# Nanobody variants against an MmcQ/YjbR family protein

The target is an MmcQ/YjbR family DNA-binding protein from Hymenobacteraceae.

Target sequence, possibly a single domain: MTKETITKINREPDFCRIYGSVFLTSDPKYKRMARYVVYLETEEAFANLMVFKEENKLFADKPGLWYPAPAHDFADYVLFVTTNRAFADFSVYYTKSRSFAGCRQ

Starting nanobody, numbered sequentially like the target: QLQLQESGPGLVKPSETLSLTCTVSGGPVLVEGYYSGWIRQPPGKGLEWIGHIRETGDTNYNPSLENRVTISVDTSKNQFSLKLSSVTAADTAVYYCARLSIDGETFAHRGQGTLVTVSS

In silico complex, binder last:
Amino acid sequence: MTKETITKINREPDFCRIYGSVFLTSDPKYKRMARYVVYLETEEAFANLMVFKEENKLFADKPGLWYPAPAHDFADYVLFVTTNRAFADFSVYYTKSRSFAGCRQ
Amino acid sequence: QLQLQESGPGLVKPSETLSLTCTVSGGPVLVEGYYSGWIRQPPGKGLEWIGHIRETGDTNYNPSLENRVTISVDTSKNQFSLKLSSVTAADTAVYYCARLSIDGETFAHRGQGTLVTVSS
């Protein structure tokens, strides 16, 4: 037997791949429309995902690079912001460094 | 009707691993739109969220416990479990398993709770 043992399936969570135009909202009328519920962390160490806010939609072209969409109709993703970490799918920290964008390993 | 029942030892020694199982009856252990999760209440204190798992297999843990917590599911037994490693007296609490409604932001269903005491 020459095959190595696969000790686990390395599957990155789907939210790690989010990029592009993102509409974040805390308005309950959009909650059912939201693809994910997120918690915004104030400390980098606590977040699952580091996000860099792009000022131009065209630059939000890789995971973790988000352009703030002005409305849900123009968004690639709609996310609902919760104030309770227990009800979030994942958490986000806004980094000022583009190179840090992405999921923490 | 949906019911959740915690099971596991009520006494755990310091430095060991606390292990609890939640048996779900009256419905599936994983349901879209809900988390299956664990919360605890230390004596004289408020509820503390430990973590949860959803139908995709994705987990989210309280950052203060993250490096010590594992939540897993056994769909064949309709159960989900908590492992909390390296316990201390600070981990003494009543532990509840729960189904959390994502849309409602509420504990839609909760078990009766089980006291776990960490003591030498």

All structures and binding effects described here are computed, not measured.

## The CDR3 loop

The first mutant, S101D in the nanobody's CDR3, scores above the starting design. It becomes the reference, the best design so far, on which each new mutant is built and against which it is judged. Serine and aspartate both only graze the target's Phe87, so the contacts do not explain the gain.

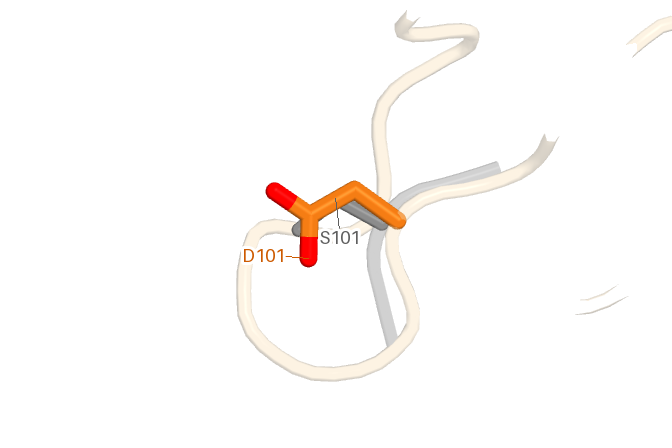
S101D, with the old side chain in gray and the new in orange; target residues, blue in other close-ups, are too distant to appear. Dashes in these pictures mark polar contacts in a single prediction; the text follows the consensus of the predictions, so the two can differ.

Next door, L100D ranks far lower than the reference. Leu100 rests against the target's Ala86 and Phe87, whereas the aspartate mutant cannot be placed reliably on the target. Burying a charge against these nonpolar side chains is probably too costly.

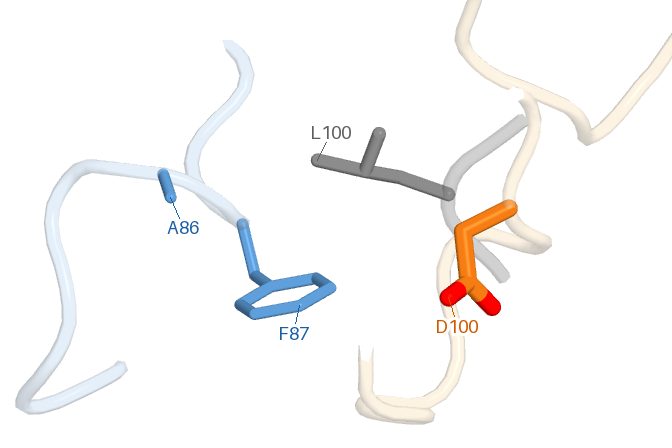
L100D overlaid on the reference pose, with target residues Ala86 and Phe87.

Changing two CDR3 residues together, D103L and G104Y, gives a mutant predicted to bind far better. Leu103 keeps the backbone hydrogen bond that Asp103 makes to the target's Lys31, and adds packing against Lys31 and Arg32. Tyr104 hydrogen bonds to Arg32, where glycine has no lasting contact. This mutant alone cannot divide the credit, and both changes enter the reference.

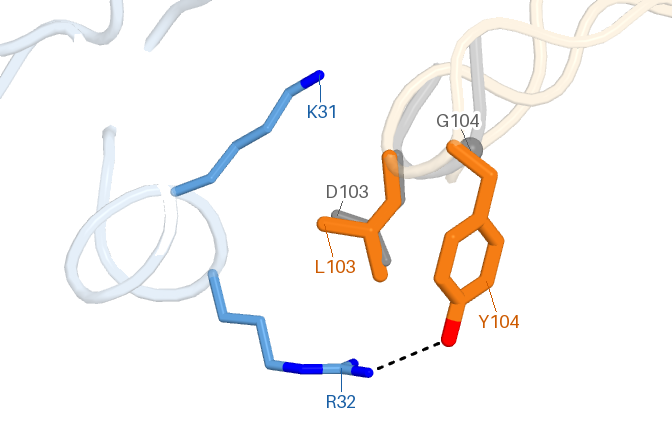
D103L and G104Y beside target residues Lys31 and Arg32.

L103I scores about level with the new reference, so leucine stays. Isoleucine makes the same backbone bond and lies against the same target residues, which suggests that either branched hydrocarbon will serve. Elsewhere, the binder's Tyr35 loses its packing with the target's Ala88, at no evident cost.

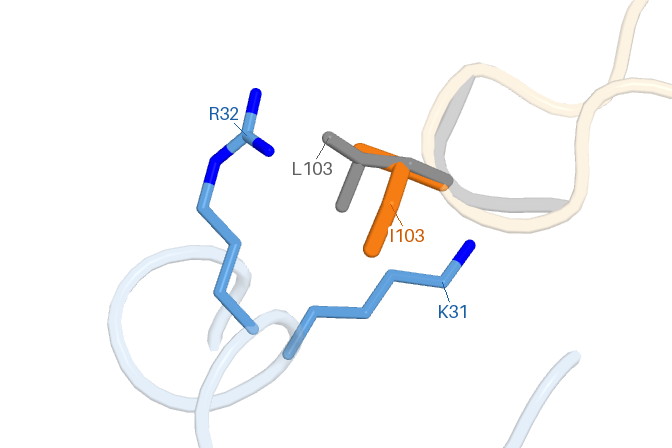
L103I with the target's Lys31 and Arg32.

## Around the target's Phe87 loop

In CDR2, H52L is predicted to bind far worse. His52 hydrogen bonds to the target's backbone at Ala86 and Ala88, and with leucine no convincing complex emerges. A hydrocarbon side chain cannot make these bonds and would probably leave polar backbone groups without a partner.

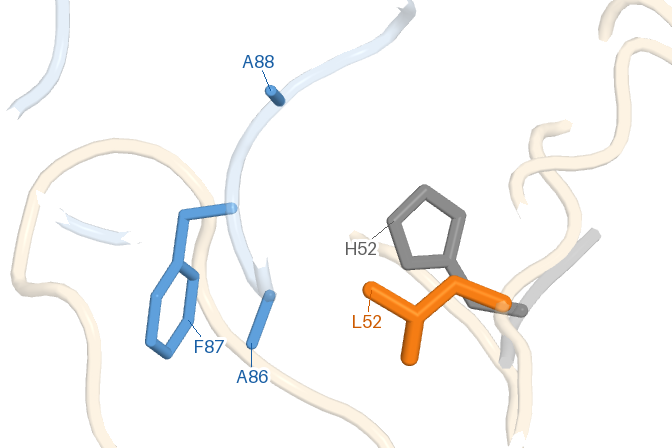
H52L placed on the reference pose, next to target residues Ala86, Phe87 and Ala88.

D101N, back in CDR3, leaves the ranking essentially unchanged, and Asp101 is retained. Like aspartate, asparagine only brushes the target's Phe87. Since the neutral amide does as well, the earlier gain at this position seems not to require a negative charge.

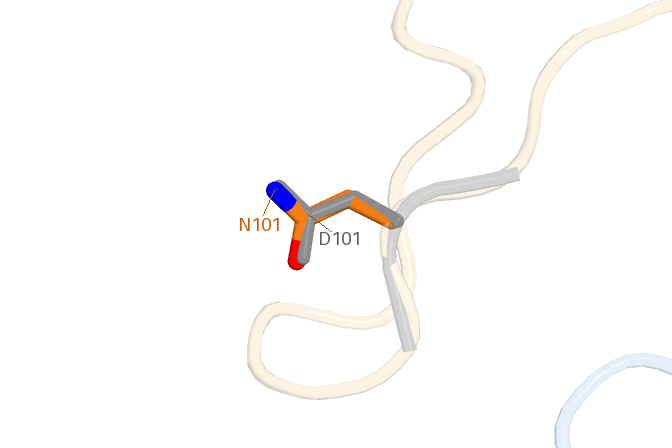
D101N, with no target residue near enough to draw.

The CDR1 change Y35F ranks about even with the reference, which keeps its tyrosine. Tyr35 hydrogen bonds to the target's backbone from Phe87 to Asp89, and to the Asp89 side chain. Phenylalanine lacks the hydroxyl and loses those bonds, but its ring still lies along the same stretch. Here the ring appears to matter more than the hydroxyl, perhaps because bonds to the target only replace bonds to water.

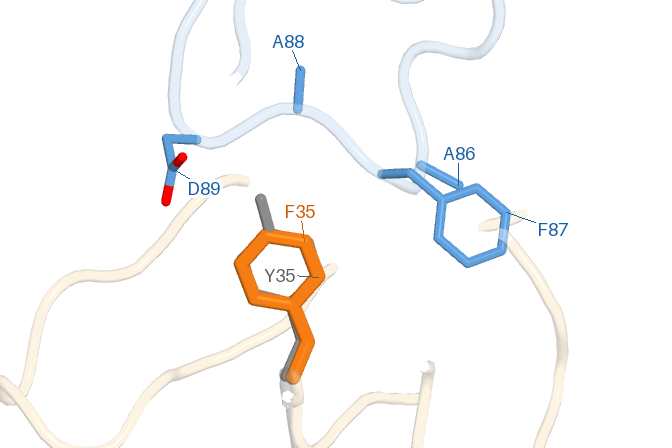
Y35F against the target loop from Ala86 to Asp89.

## Facing the target's lysines and arginines

L103D, which restores the starting residue in CDR3 while keeping Tyr104, scores far below the reference. Aspartate retains the backbone bond to the target's Lys31 and forms a salt bridge with Arg32, but leucine's packing is gone. The binder also loses the bond from Tyr104 to Arg32 and the packing of Tyr35 against Ala88.

This points to Leu103 as an important part of the earlier double change. Lysine and arginine carry their charges on long hydrocarbon stems, and covering those stems seems more valuable here than pairing with the charged tips.

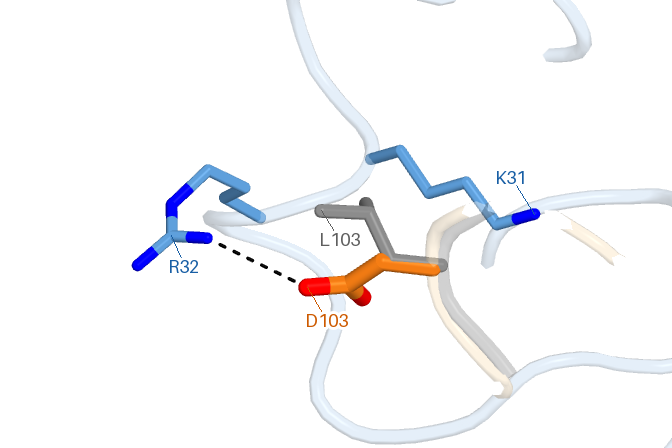
L103D alongside target residues Lys31 and Arg32.

With D58L in CDR2, the design ranks higher and becomes the reference. Asp58 forms a salt bridge with the target's Lys8 just before this change, though in the starting design its partner is Arg11. Leucine instead nestles against the target's Phe15 and Asp89. A shifting ion pair may be worth less than nonpolar contact with an aromatic ring, and removing a negative charge near Asp89 could also help.

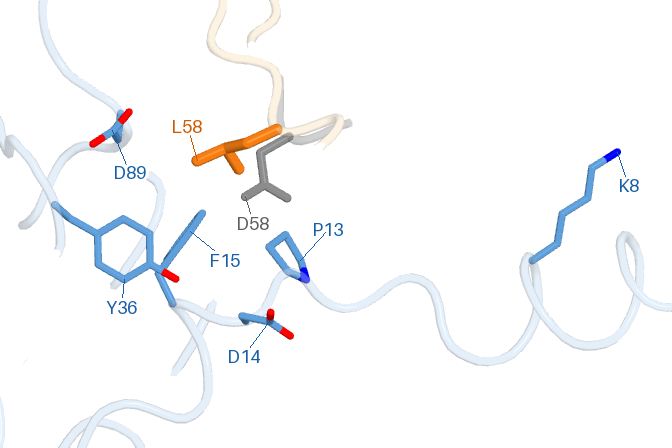
D58L among target residues including Lys8, Phe15, Tyr36 and Asp89.

E105L in CDR3 is predicted to bind far worse. Glu105 forms a salt bridge with the target's Lys31, hydrogen bonds to Thr82 and leans on Phe87. Leucine preserves only the Phe87 contact, so the lost polar interactions are the likely cause. Whether swapping an acid for leucine helps evidently depends on the partners around it.

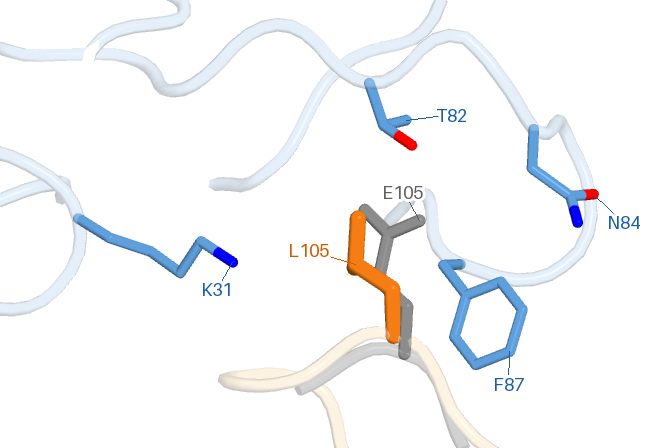
E105L with target residues Lys31, Thr82, Asn84 and Phe87.

## CDR2 and the target's Ala86 to Asp89

The H52Y mutant ranks far lower than the reference. Histidine's bonds to the target backbone at Ala86 and Ala88 give way to a complex too uncertain to interpret. Tyrosine can hydrogen bond, but it is longer and holds its polar group elsewhere. Together with H52L, this suggests that the site needs both compact size and well-placed polar atoms.

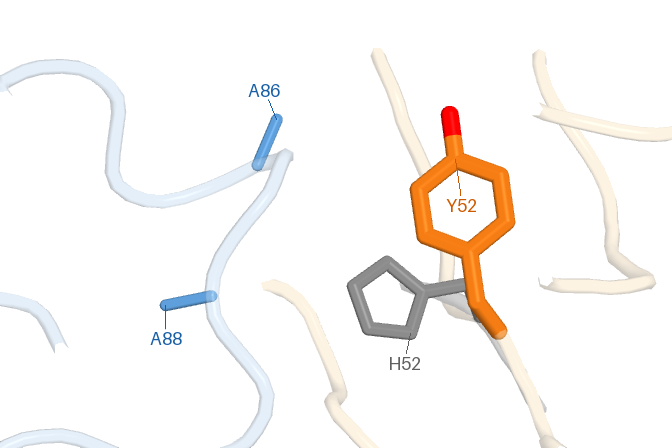
H52Y near the target's Ala86 and Ala88.

R54N scores much the same as the reference and is not carried forward. Arg54 forms a salt bridge with the target's Asp89, which the shorter asparagine hardly reaches. That ion pair therefore looks dispensable, at least when a polar residue takes its place.

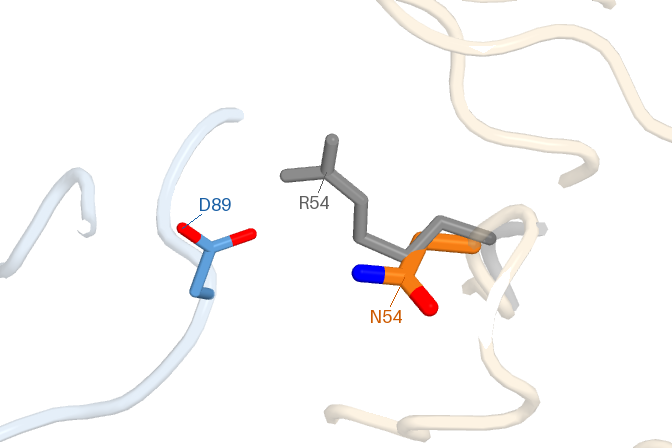
R54N and the target's Asp89.

## Across the three binding loops

In CDR3, Y104K makes no clear difference to the ranking, and tyrosine remains. The hydrogen bond to the target's Arg32 disappears, and lysine finds no consistent partner. The bond apparently contributes little.

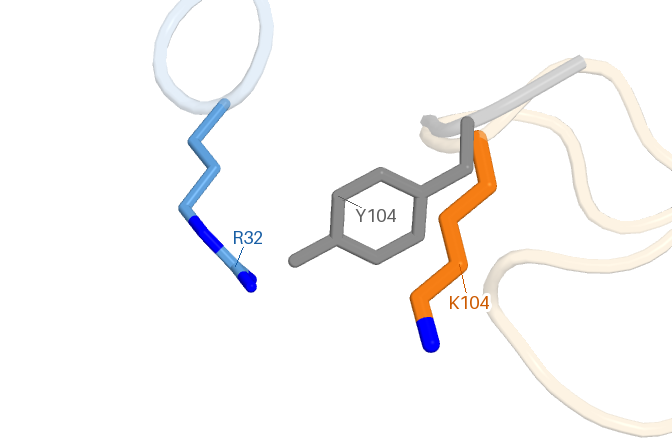
Y104K beside the target's Arg32.

Combining Y35F in CDR1 with L58I in CDR2 produces a mutant that scores below the reference. Phe35 again gives up tyrosine's hydrogen bonds while staying against the target loop. Ile58 still meets the target's Phe15 but exchanges Asp89 for Tyr36.

Because Y35F alone is neutral in the earlier Asp58 background, isoleucine is a plausible cause. However, L58I is never tested alone, and both changes remove a contact with Asp89, so the cost may lie in the combination.

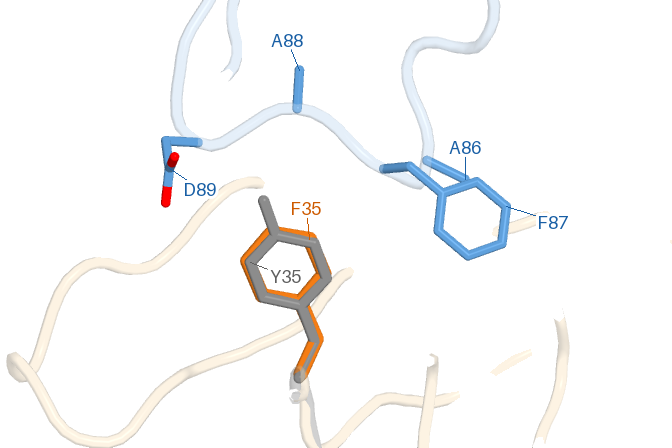
The Y35F change of the double mutant, with target residues Ala86 to Asp89.

E32P in CDR1 is predicted to bind worse. Neither residue stays in touch with the target, so the contacts offer no explanation. One possibility is that proline's restricted backbone alters the loop that carries Tyr35.

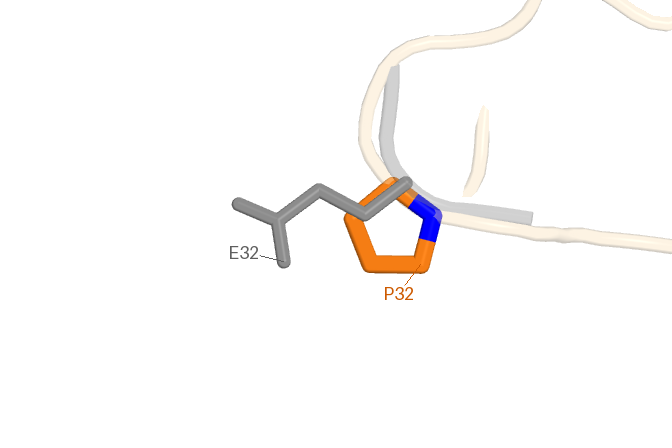
E32P, with no target residue within drawing distance.

The CDR2 change R54L scores far below the reference. Where arginine pairs with the target's Asp89, leucine leaves the nanobody without a dependable modelled position. Losing the salt bridge is unlikely to be the whole reason, since R54N loses it harmlessly. More likely, a branched nonpolar side chain is poorly suited to this spot beside a carboxylate.

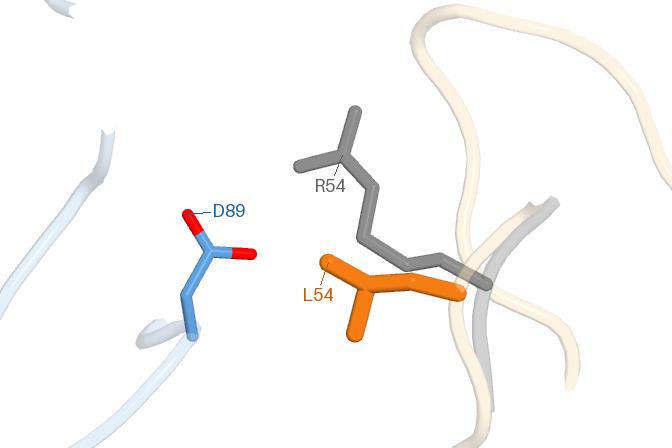
R54L superimposed on the reference pose, near the target's Asp89.

Y104E in CDR3 ranks on a par with the reference, which again stays as it is. Glutamate loses tyrosine's bond to the target's Arg32 and, despite its complementary charge, forms no persistent contact of its own. With aromatic, positive and negative side chains faring alike, position 104 appears permissive.

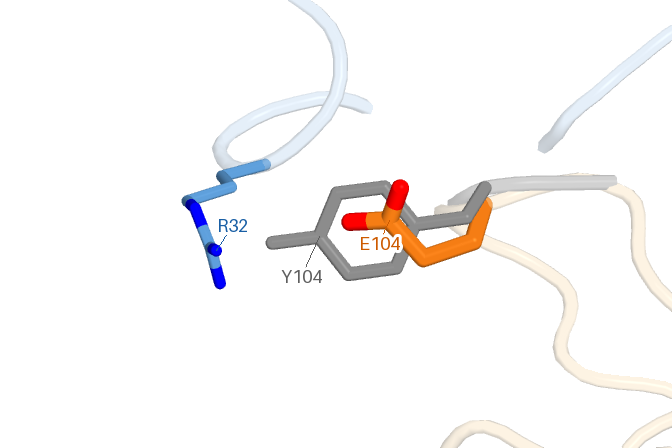
Y104E with the target's Arg32.

Y35M in CDR1 ranks lower than the reference. Methionine keeps contact with the target's Phe87 but loses the packing against Asp89, along with tyrosine's hydrogen bonds. Phenylalanine also lacks those bonds and is tolerated as a single change, so a flat ring probably covers this loop better than a flexible chain does.

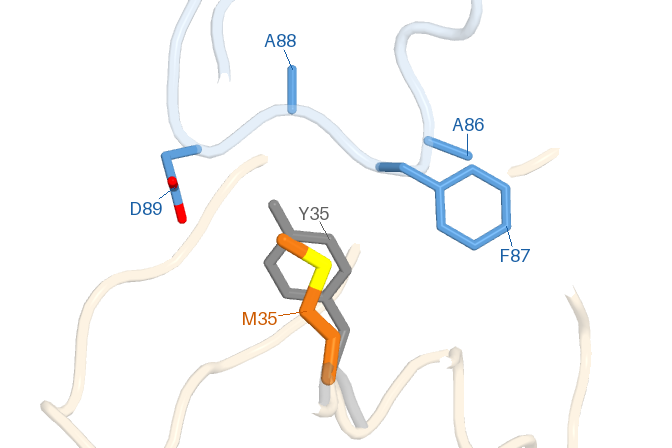
Y35M facing target residues Ala86 through Asp89.

## What this target wants from a binder

The best design in the series carries D58L, S101D, D103L and G104Y. It is predicted to bind far better than the start, and its interface is modelled with confidence.

Final sequence: QLQLQESGPGLVKPSETLSLTCTVSGGPVLVEGYYSGWIRQPPGKGLEWIGHIRETGLTNYNPSLENRVTISVDTSKNQFSLKLSSVTAADTAVYYCARLDILYETFAHRGQGTLVTVSS

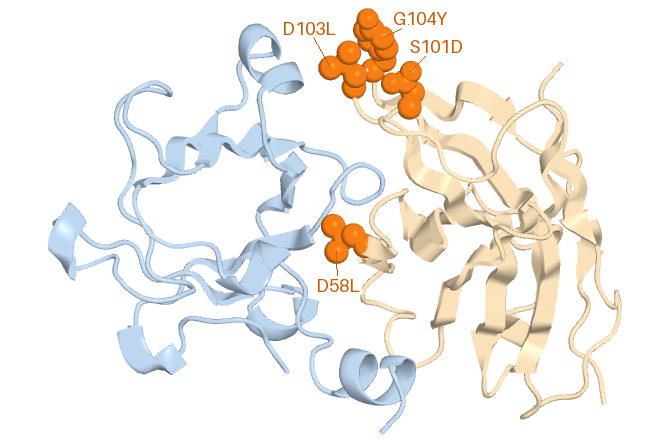
The final complex, with the target in pale blue, the nanobody in pale orange and side chains that differ from the start as orange spheres.

The predictions favor a binder that surrounds the target loop from Arg85 to Asp89. That means a nonpolar residue such as leucine at position 100 against Phe87, an aromatic ring at 35, and histidine at 52 to bond with the loop's backbone. The binder's Trp49, Asn60 and Pro63 also contact this loop, but no mutant tests them.

Around the target's Lys31 and Arg32, the favored arrangement is leucine or isoleucine at 103, with glutamate at 105 to engage Lys31 and Thr82. Near the target's Phe15, leucine is preferred to aspartate at 58. Position 101 does equally well with aspartate or asparagine, 54 with arginine or asparagine, and 104 with tyrosine, lysine or glutamate.

The predictions argue against aspartate at 100 or 103, leucine at 52, 54 or 105, and tyrosine at 52. Proline at 32, methionine at 35 and the pairing of Phe35 with Ile58 carry smaller but clear penalties.